# Nanobody Substitutions Against the RNA-Binding Protein Hfq

Target, RNA-binding protein Hfq (possibly one domain of it): MKATYNIQDYFLNQLRKDSVPTTVFLISGYQLRGLIKSFDNFTVILESEGKQQLIYKHAISTFAPARNVTLYEQETETEEVTR

Starting nanobody, numbered sequentially along the chain: EVQLQASGGGLVQAGGSLRLSCAASGRTSSIAQVAWFRQAPGKEREFVTAINLSGGSTSYTDSVKGRFTISRDNAKNTVYLEMNSLKPEDTAVYYCATLLAGPSTISRFRRLYDYWGQGTQVTVSS

Here is the predicted structure of the unmutated complex.
Amino acid sequence: MKATYNIQDYFLNQLRKDSVPTTVFLISGYQLRGLIKSFDNFTVILESEGKQQLIYKHAISTFAPARNVTLYEQETETEEVTR
Amino acid sequence: EVQLQASGGGLVQAGGSLRLSCAASGRTSSIAQVAWFRQAPGKEREFVTAINLSGGSTSYTDSVKGRFTISRDNAKNTVYLEMNSLKPEDTAVYYCATLLAGPSTISRFRRLYDYWGQGTQVTVSS
Repeated sequence: MKATYNIQDYFLNQLRKDSVPTTVFLISGYQLRGLIKSFDNFTVILESEGKQQLIYKHAISTFAPARNVTLYEQETETEEVTR
Repeated sequence: EVQLQASGGGLVQAGGSLRLSCAASGRTSSIAQVAWFRQAPGKEREFVTAINLSGGSTSYTDSVKGRFTISRDNAKNTVYLEMNSLKPEDTAVYYCATLLAGPSTISRFRRLYDYWGQGTQVTVSS
């Protein structure tokens, strides 16, 4: 992938789409476990045991998925958006 | 659940224009991005264009830049694709799709889109 894709968005969107169990490490030292249900530029919604928490991204140090996600897709090459 | 209805396809001469519509219903407040993909016979479904509903940023595949324009009408929960200067190679079934997460960049990867409309056929004759 070229520098035009956002690795954070690609990583998180896979965790969301594929319902990958994920541990979210907070900068405070707390750990939260669940499924990434949604996110935007500033926040992540984590669901655990049917309950949701909105977590601000600036409070997160690490996302640790229970299994690896794809970092590079093996689809046909797509044209890049050039600015 | 989100339901999508794509419409506006048809037969048009090369150089002509069409406007496609993608009307969304159901839980539409969660839609982050709306995209158009197209599939020609015997080919894989390919990205055409998308709009991020937060901020209105857009992305186009190179072969349609300057000819196609994606736009939205939030009051009608509808996204449009204005297609101008149509070429025979634009012939395909056009699908609209929605992505429910809110990434900052437009996703071109079809497998990451959550809901898909029925296609609308566009045929451009020479």

Every structure here is modelled, and every verdict on binding is a computed one, inferred from how a structure prediction model scored the interface; nothing was measured.

## 1. Leu100Lys

Q: Leu100 sits in the binder's CDR3 loop, where it only grazes the target's Arg16 and Ser38. What happens when it becomes lysine?

A: The variant ranks about level with the incumbent, which is still the starting design, so the substitution is not kept. Lys100 places a positive charge close to the target's Arg16, also positive, and the modelled pose shifts. Leu100 contributed little contact, which may be why replacing it costs so little.

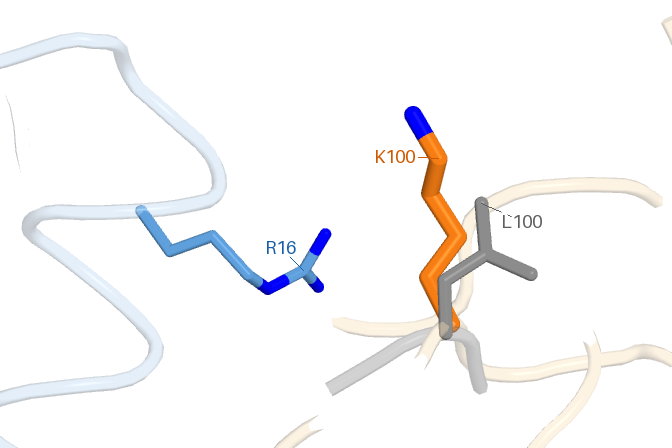
Leu100Lys beside the target's Arg16, with the old side chain in gray, the new one in orange and the target in blue. Here and below, any dashes link polar atoms that lie close in one sampled model; the text goes by what most predictions agree on, which may be fewer bonds.

## 2. Leu100Pro

Q: What if the same Leu100, with its light touch on Arg16 and Ser38, becomes proline instead?

A: Again there is no real difference in rank, and the starting design remains the incumbent. Pro100 now packs against the target's Arg16, but the binder's Ser104 loses both its backbone and side-chain hydrogen bonds to Asp9, and Thr105 loses its backbone bond to the same residue. The gain and the losses may roughly cancel.

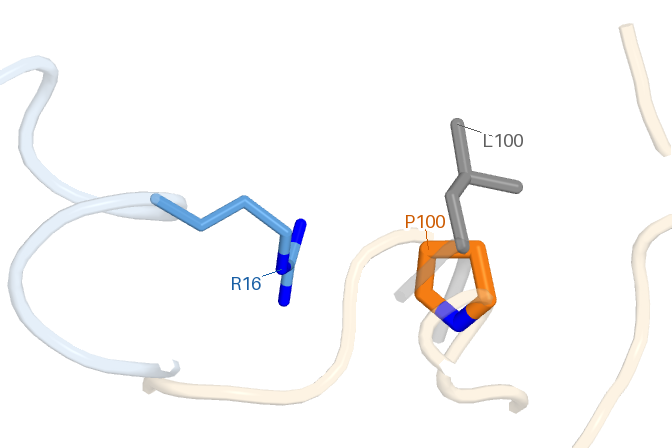
Leu100Pro beside the target's Arg16.

## 3. Pro103Gly/Ser104Trp/Ile106Pro

Q: Three CDR3 positions change together. In the incumbent, Pro103 packs on the target's Asp9 and Phe39. Ser104 hydrogen-bonds to Asp9 through backbone and side chain, and its backbone also reaches Asn41. Ile106 has no steady contact. How does the trio fare?

A: It ranks better and becomes the new incumbent, carrying all three substitutions forward. Gly103 makes a backbone hydrogen bond to Asp9, while Trp104 keeps the backbone bond to Asn41 and packs on that residue too. Pro106 still touches nothing steadily. Elsewhere, Ala101 gains a backbone bond to Asn13 and Phe109 packs on Tyr5, though Thr105 loses its backbone bond to Asp9 and Leu112 its packing on Lys17. Tryptophan's broad aromatic surface probably helps, but the three changes cannot be separated.

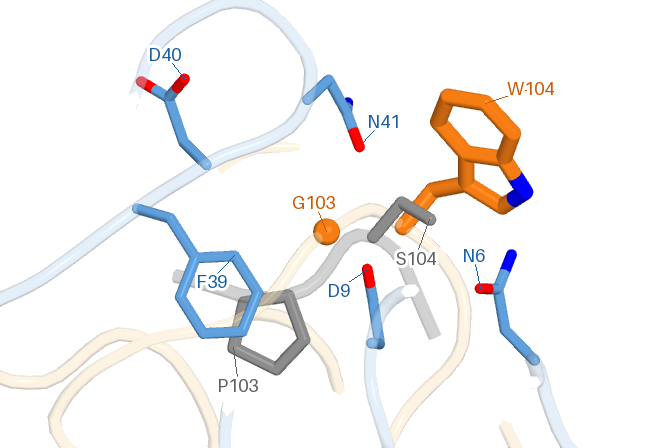
Pro103Gly and Ser104Trp near the target's Asn6, Asp9, Phe39, Asp40 and Asn41.

## 4. Phe109His/Arg111Asn/Leu112Ala

Q: These CDR3 residues lie side by side on the target. Phe109 packs on Tyr5, Tyr10 and Glu73, Arg111 forms a salt bridge with Asp18, and Leu112 packs on Tyr10 and Asn13. Can histidine, asparagine and alanine take over?

A: The variant ranks far worse, and the incumbent stands. The model no longer places the binder with confidence, so no new contacts can be read. One likely factor is charge: asparagine has none with which to pair with Asp18. The other two changes may matter just as much.

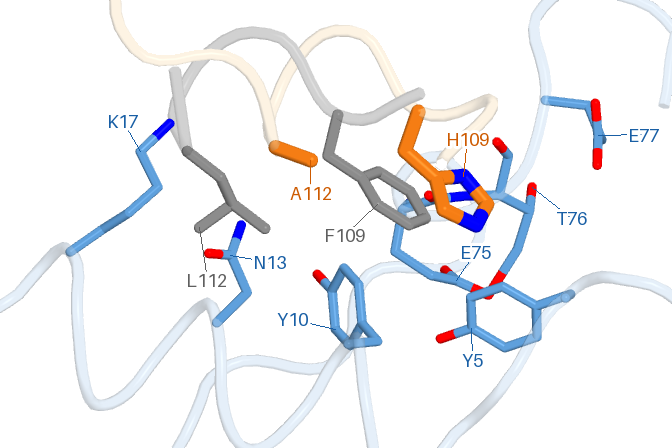
Phe109His and Leu112Ala near the target's Tyr5, Tyr10, Asn13, Lys17, Glu75, Thr76 and Glu77.

## 5. Phe109Ser/Leu112Lys/Tyr113Val

Q: Phe109 and Leu112 change again, now to serine and lysine, while their CDR3 neighbor Tyr113, whose backbone hydrogen-bonds to the target's Lys17, becomes valine. Phe109 still packs on Tyr5, Tyr10 and Glu73, and Leu112 on Tyr10 and Asn13. What follows?

A: This is expected to be a much weaker binder, and it is set aside. Its position on the target cannot be trusted. Serine is small and polar, so it presumably cannot replace phenylalanine's packing against the two tyrosines, though the trial does not isolate that loss.

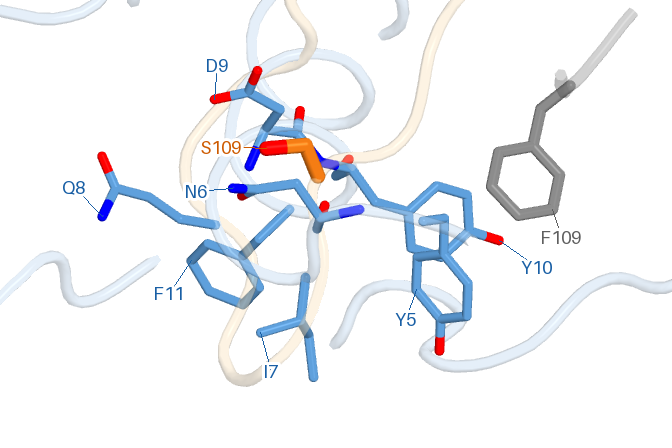
Phe109Ser, laid onto the earlier design's pose, near the target's Tyr5, Asn6, Ile7, Gln8, Asp9, Tyr10 and Phe11.

## 6. Gly103Tyr/Arg108Thr/Asp114Trp

Q: Gly103 holds the target's Asp9 by a backbone hydrogen bond, Arg108 lightly touches Thr4, and Asp114 forms salt bridges with Arg16 and Lys17. All three are in CDR3. What do tyrosine, threonine and tryptophan do in their places?

A: The variant ranks far below the incumbent, which is unchanged. No dependable pose emerges. Trp114 has no negative charge to offer Arg16 and Lys17, a plausible part of the drop, but Tyr103 and Thr108 share the blame.

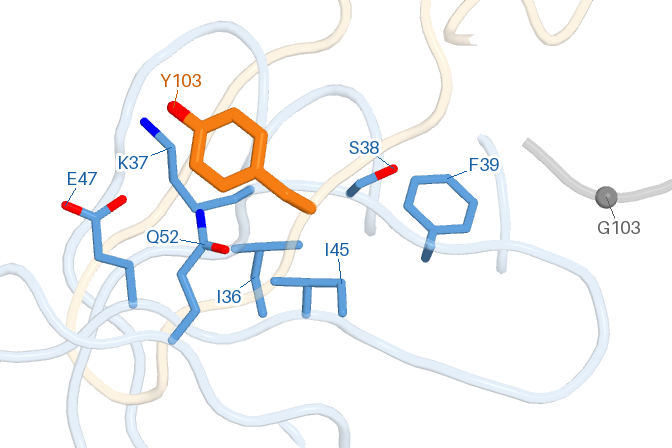
Gly103Tyr, laid onto the earlier design's pose, near the target's Ile36, Lys37, Ser38, Phe39, Ile45, Glu47 and Gln52.

## 7. Gly103Met/Arg108Gly/Phe109Pro

Q: Gly103, with its backbone bond to Asp9, now becomes methionine. Arg108, which scarcely meets Thr4, becomes glycine, and Phe109, packed on Tyr5, Tyr10 and Glu73, becomes proline. Does the CDR3 loop still serve?

A: By a large margin, it ranks worse, and none of the three is kept. The modelled complex is too uncertain to interpret. Proline lacks the aromatic ring that Phe109 sets against the target's tyrosines, which may contribute.

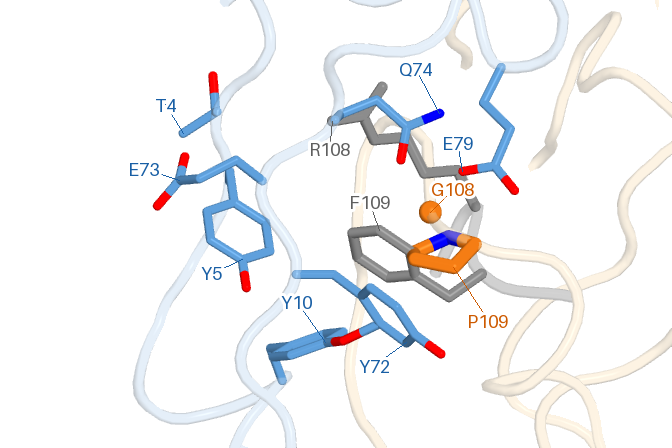
Phe109Pro and Arg108Gly near the target's Thr4, Tyr5, Tyr10, Tyr72, Glu73, Gln74 and Glu79.

## 8. Gly103Ala/Thr105Ser/Phe109Leu

Q: These CDR3 substitutions look gentler. Gly103 bonds to Asp9 through its backbone, Thr105 packs on Asn6, and Phe109 packs on Tyr5, Tyr10 and Glu73. Are alanine, serine and leucine close enough?

A: Apparently not as a set: the variant ranks far worse, and the incumbent holds. Confidence in the pose is lost once more. Leucine is greasy like phenylalanine but not aromatic, so the ring itself may matter at 109, although the other two changes could also be responsible.

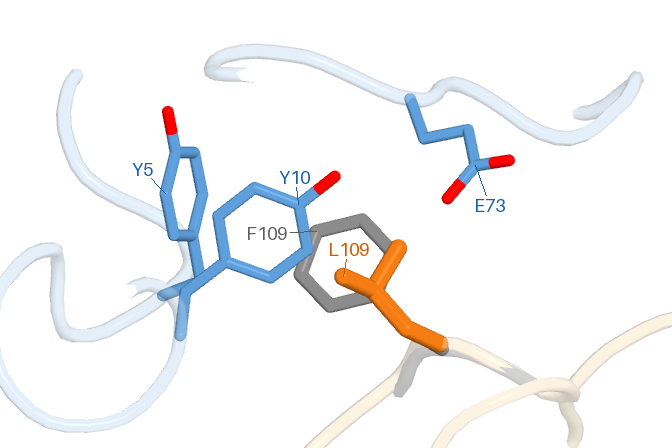
Phe109Leu, laid onto the earlier design's pose, near the target's Tyr5, Tyr10 and Glu73.

## 9. Leu99Phe

Q: Leu99, early in CDR3, makes only slight contact with the target's Asn13 and Arg16. What does phenylalanine do here, as the sole change?

A: It is expected to be a far weaker binder, so Leu99 stays. The model finds no pose it can stand behind. Losing such slight contacts does not account for so large a fall, and the cause remains open.

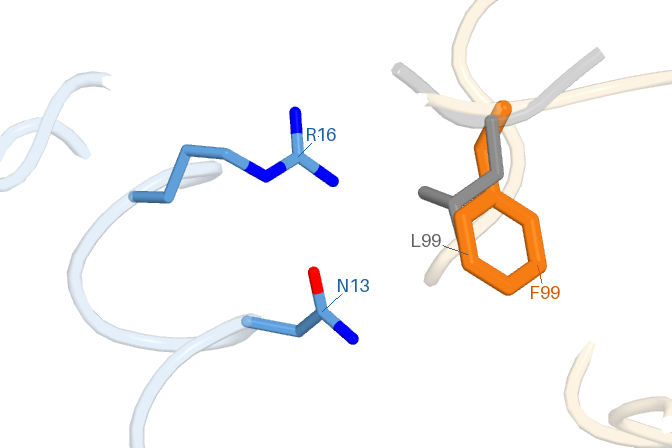
Leu99Phe near the target's Asn13 and Arg16.

## 10. Arg111Glu

Q: Arg111 in CDR3 pairs its positive charge with the target's Asp18 in a salt bridge. What if that charge is reversed, with nothing else altered?

A: The variant ranks worse, though it does not collapse, and Arg111 is retained. Glu111 hydrogen-bonds to Tyr10, and its backbone bonds to Lys17; with the pose shifted, Phe109 also packs on Tyr72. These new contacts evidently do not make up for the lost salt bridge, as glutamate and Asp18 are both negative.

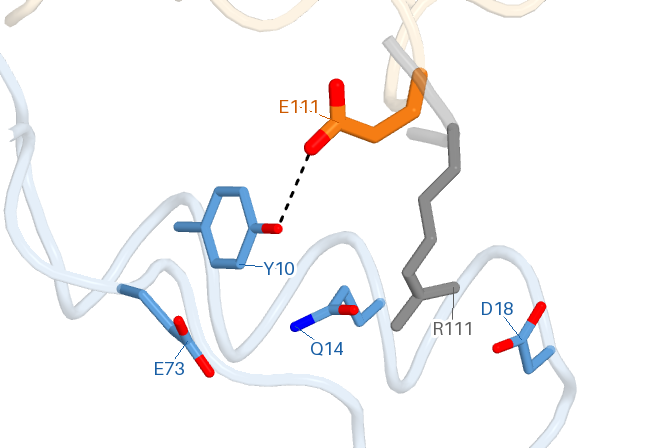
Arg111Glu near the target's Tyr10, Gln14, Asp18 and Glu73.

## 11. Thr105Ile/Arg108Gly/Phe109Pro

Q: Arg108Gly and Phe109Pro return, this time with Thr105Ile. Thr105 packs on the target's Asn6, Arg108 only skims Thr4, and Phe109 packs on Tyr5, Tyr10 and Glu73. Does the new companion matter?

A: The result is again far worse in rank, and the incumbent survives. The binder has no trustworthy placement. Since Gly108 and Pro109 have now failed in two settings, suspicion falls on that pair, perhaps because the aromatic ring at 109 is missing, but neither is tested alone.

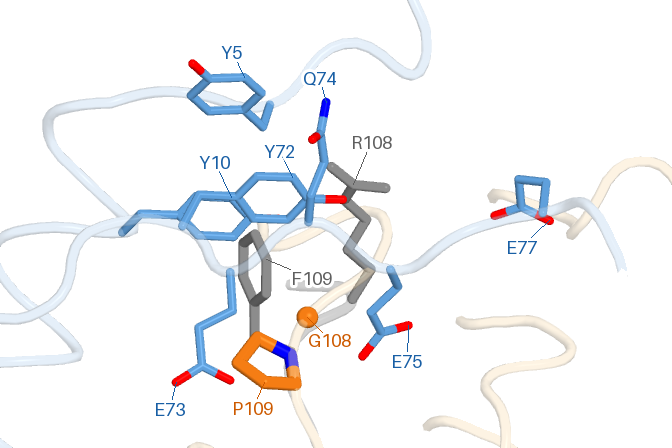
Phe109Pro and Arg108Gly near the target's Tyr5, Tyr10, Tyr72, Glu73, Gln74, Glu75 and Glu77.

## 12. Arg108Pro

Q: Arg108 has little more than a passing contact with the target's Thr4. What does proline do at this CDR3 position, on its own?

A: This variant ranks far better and becomes the incumbent, adding Pro108 to the earlier trio. Pro108 packs on the target's Ala3 and Tyr5, and as the pose shifts, the binder's framework residue Phe47 also packs on Ala3. A compact, uncharged side chain probably suits this largely nonpolar patch better than a long, charged one.

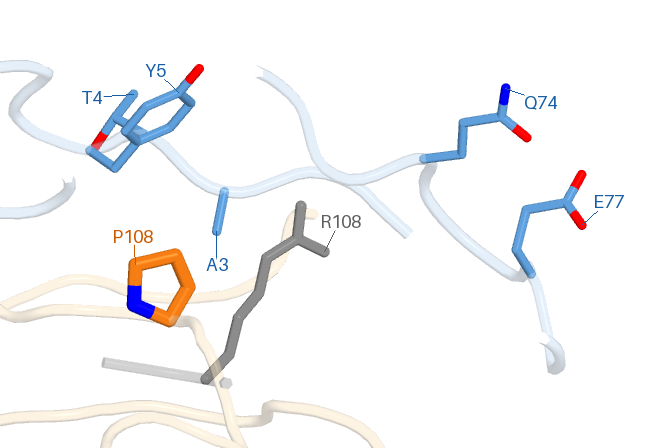
Arg108Pro near the target's Ala3, Thr4, Tyr5, Gln74 and Glu77.

## 13. Ser59Leu/Ala101Phe/Thr105Val

Q: Ser59, in CDR2, brushes the target's Ala3 and Thr4. In CDR3, Ala101 hydrogen-bonds to Asn13 through its backbone and packs on Arg16, Ser38 and Phe39, while Thr105 packs on Tyr5. Do larger or greasier side chains help?

A: They are expected to give a much weaker binder, and none is adopted. The pose is unreliable. Phenylalanine may be too bulky where Ala101 already lies against three target residues, but the other two substitutions cannot be cleared.

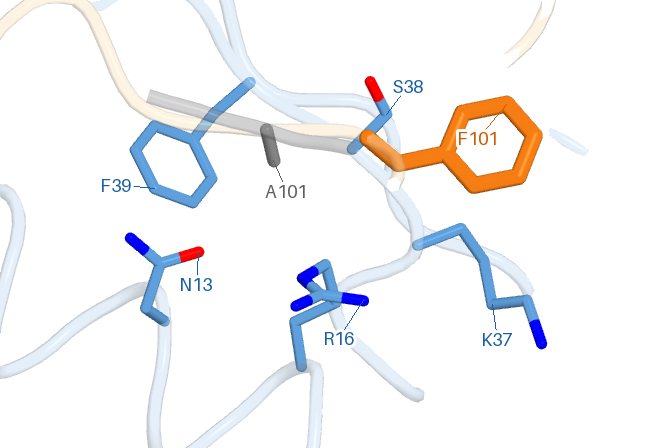
Ala101Phe near the target's Asn13, Arg16, Lys37, Ser38 and Phe39.

## 14. Ser59Asn/Leu100Arg/Tyr113Ala

Q: Ser59 in CDR2 meets Ala3 and Thr4 only lightly, as CDR3's Leu100 does Arg16 and Ser38. Tyr113 bonds to Lys17 through its backbone. What do asparagine, arginine and alanine bring?

A: The variant ranks far worse and is dropped, without a credible pose. Arg100 would put like charge near the target's Arg16, yet Lys100 made little difference in the starting design, so charge alone is a weak explanation. The contacts leave this one unresolved.

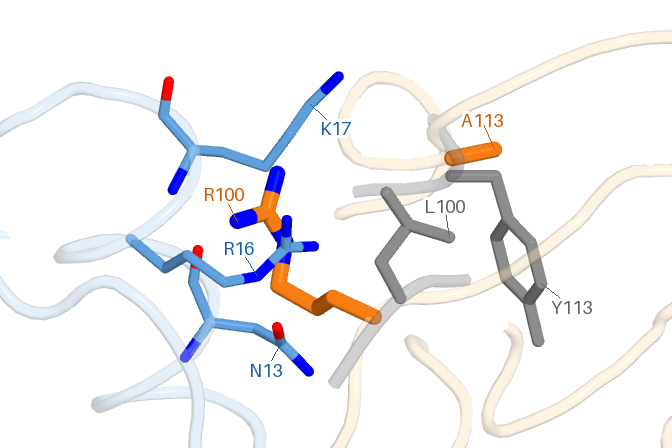
Leu100Arg and Tyr113Ala, laid onto the earlier design's pose, near the target's Asn13, Arg16 and Lys17.

## 15. Ala32Tyr/Leu99Tyr/Leu100Pro

Q: Ala32, in CDR1, has no steady contact with the target. Leu99 lightly touches Asn13 and Arg16, and Leu100 does the same with Arg16 and Ser38. What do two tyrosines and a proline achieve together?

A: The variant ranks better, and all three substitutions join the incumbent. Tyr99 packs on Asn13; Pro100 packs on Arg16 and makes a backbone hydrogen bond to Ser38. Trp104 and Thr105 gain backbone bonds to Asp9, and Leu112 gains one to Arg16, while Ala101 gives up its bond to Asn13 and its packing on Arg16 and Ser38. Tyr32 still makes no steady contact. The larger Tyr99 surface may help, but the credit belongs to the group.

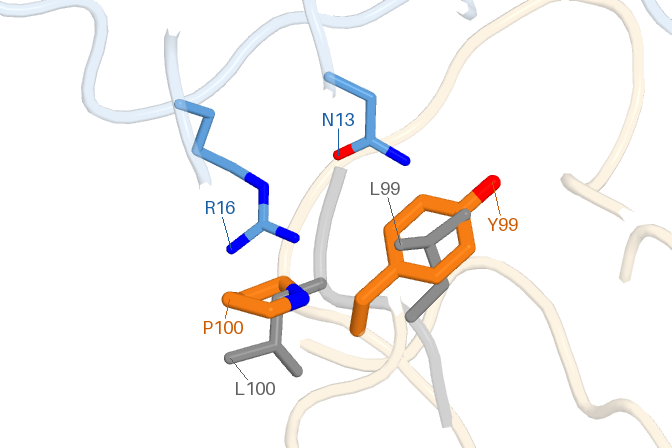
Leu100Pro and Leu99Tyr near the target's Asn13 and Arg16.

## 16. Gly102Met/Phe109Trp/Asp114Asn

Q: In CDR3, Gly102 shares a backbone-to-backbone hydrogen bond with the target's Phe39, Phe109 packs on Tyr5 and Tyr10, and Asp114 forms salt bridges with Arg16 and Lys17. Can methionine, tryptophan and asparagine replace them?

A: The variant ranks far worse, and the incumbent is kept. The model cannot settle on a pose. Asparagine resembles aspartate in size but lacks its negative charge, so losing the salt bridges is one likely cause among three changes.

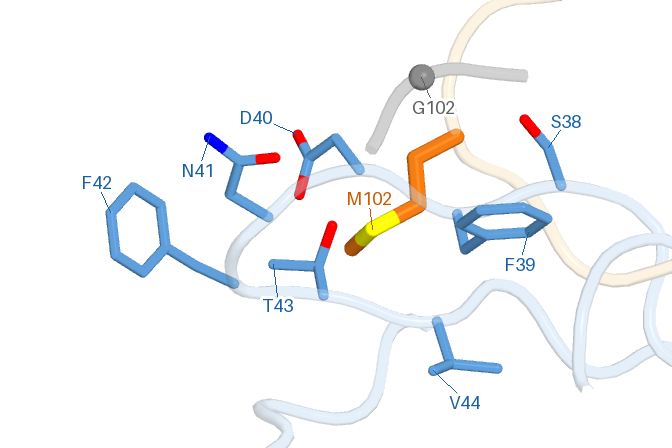
Gly102Met, laid onto the earlier design's pose, near the target's Ser38, Phe39, Asp40, Asn41, Phe42, Thr43 and Val44.

## The best design

The overall best is the variant from the fifteenth trial, which ranks far better than the starting design. It carries Ala32Tyr/Leu99Tyr/Leu100Pro/Pro103Gly/Ser104Trp/Ile106Pro/Arg108Pro, and its interface is modelled with confidence.

Final nanobody: EVQLQASGGGLVQAGGSLRLSCAASGRTSSIYQVAWFRQAPGKEREFVTAINLSGGSTSYTDSVKGRFTISRDNAKNTVYLEMNSLKPEDTAVYYCATYPAGGWTPSPFRRLYDYWGQGTQVTVSS

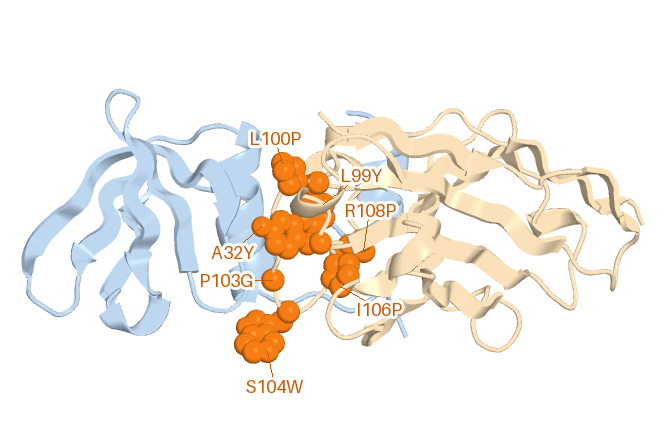
The whole final complex, with the target in pale blue, the binder in pale orange and the side chains that differ from the start as orange spheres.

## What this target wants from a binder

Q: Which positions carry the interface, and what does each need?

A: The predictions favor a CDR3 that matches the target's charges at one end and packs closely at the other. Position 111 wants a positive charge for Asp18; reversing it alone ranks worse. Position 114 seems to want a negative charge for Arg16 and Lys17, though its replacements were tried only in groups.

Position 108 has the clearest lesson: proline, tested alone, ranks far better where it packs on Ala3 and Tyr5. Next to it, phenylalanine at 109 is best left alone, since all five replacements sit in groups that fail. Leucine at 112 likewise packs well, and both groups that change it fail.

Glycine at 102 and 103 and tryptophan at 104 belong to the best design, meeting the target around Asp9, Phe39 and Asn41. At 99 and 100, tyrosine and proline do well alongside Tyr32, whereas phenylalanine alone at 99 ranks far worse.

Q: What should be avoided?

A: The predictions advise against giving up the charges at 111 and 114, or the aromatic ring at 109. They also give no support to adding bulk at 101, 102 or 103, with the caution that each was changed only in company.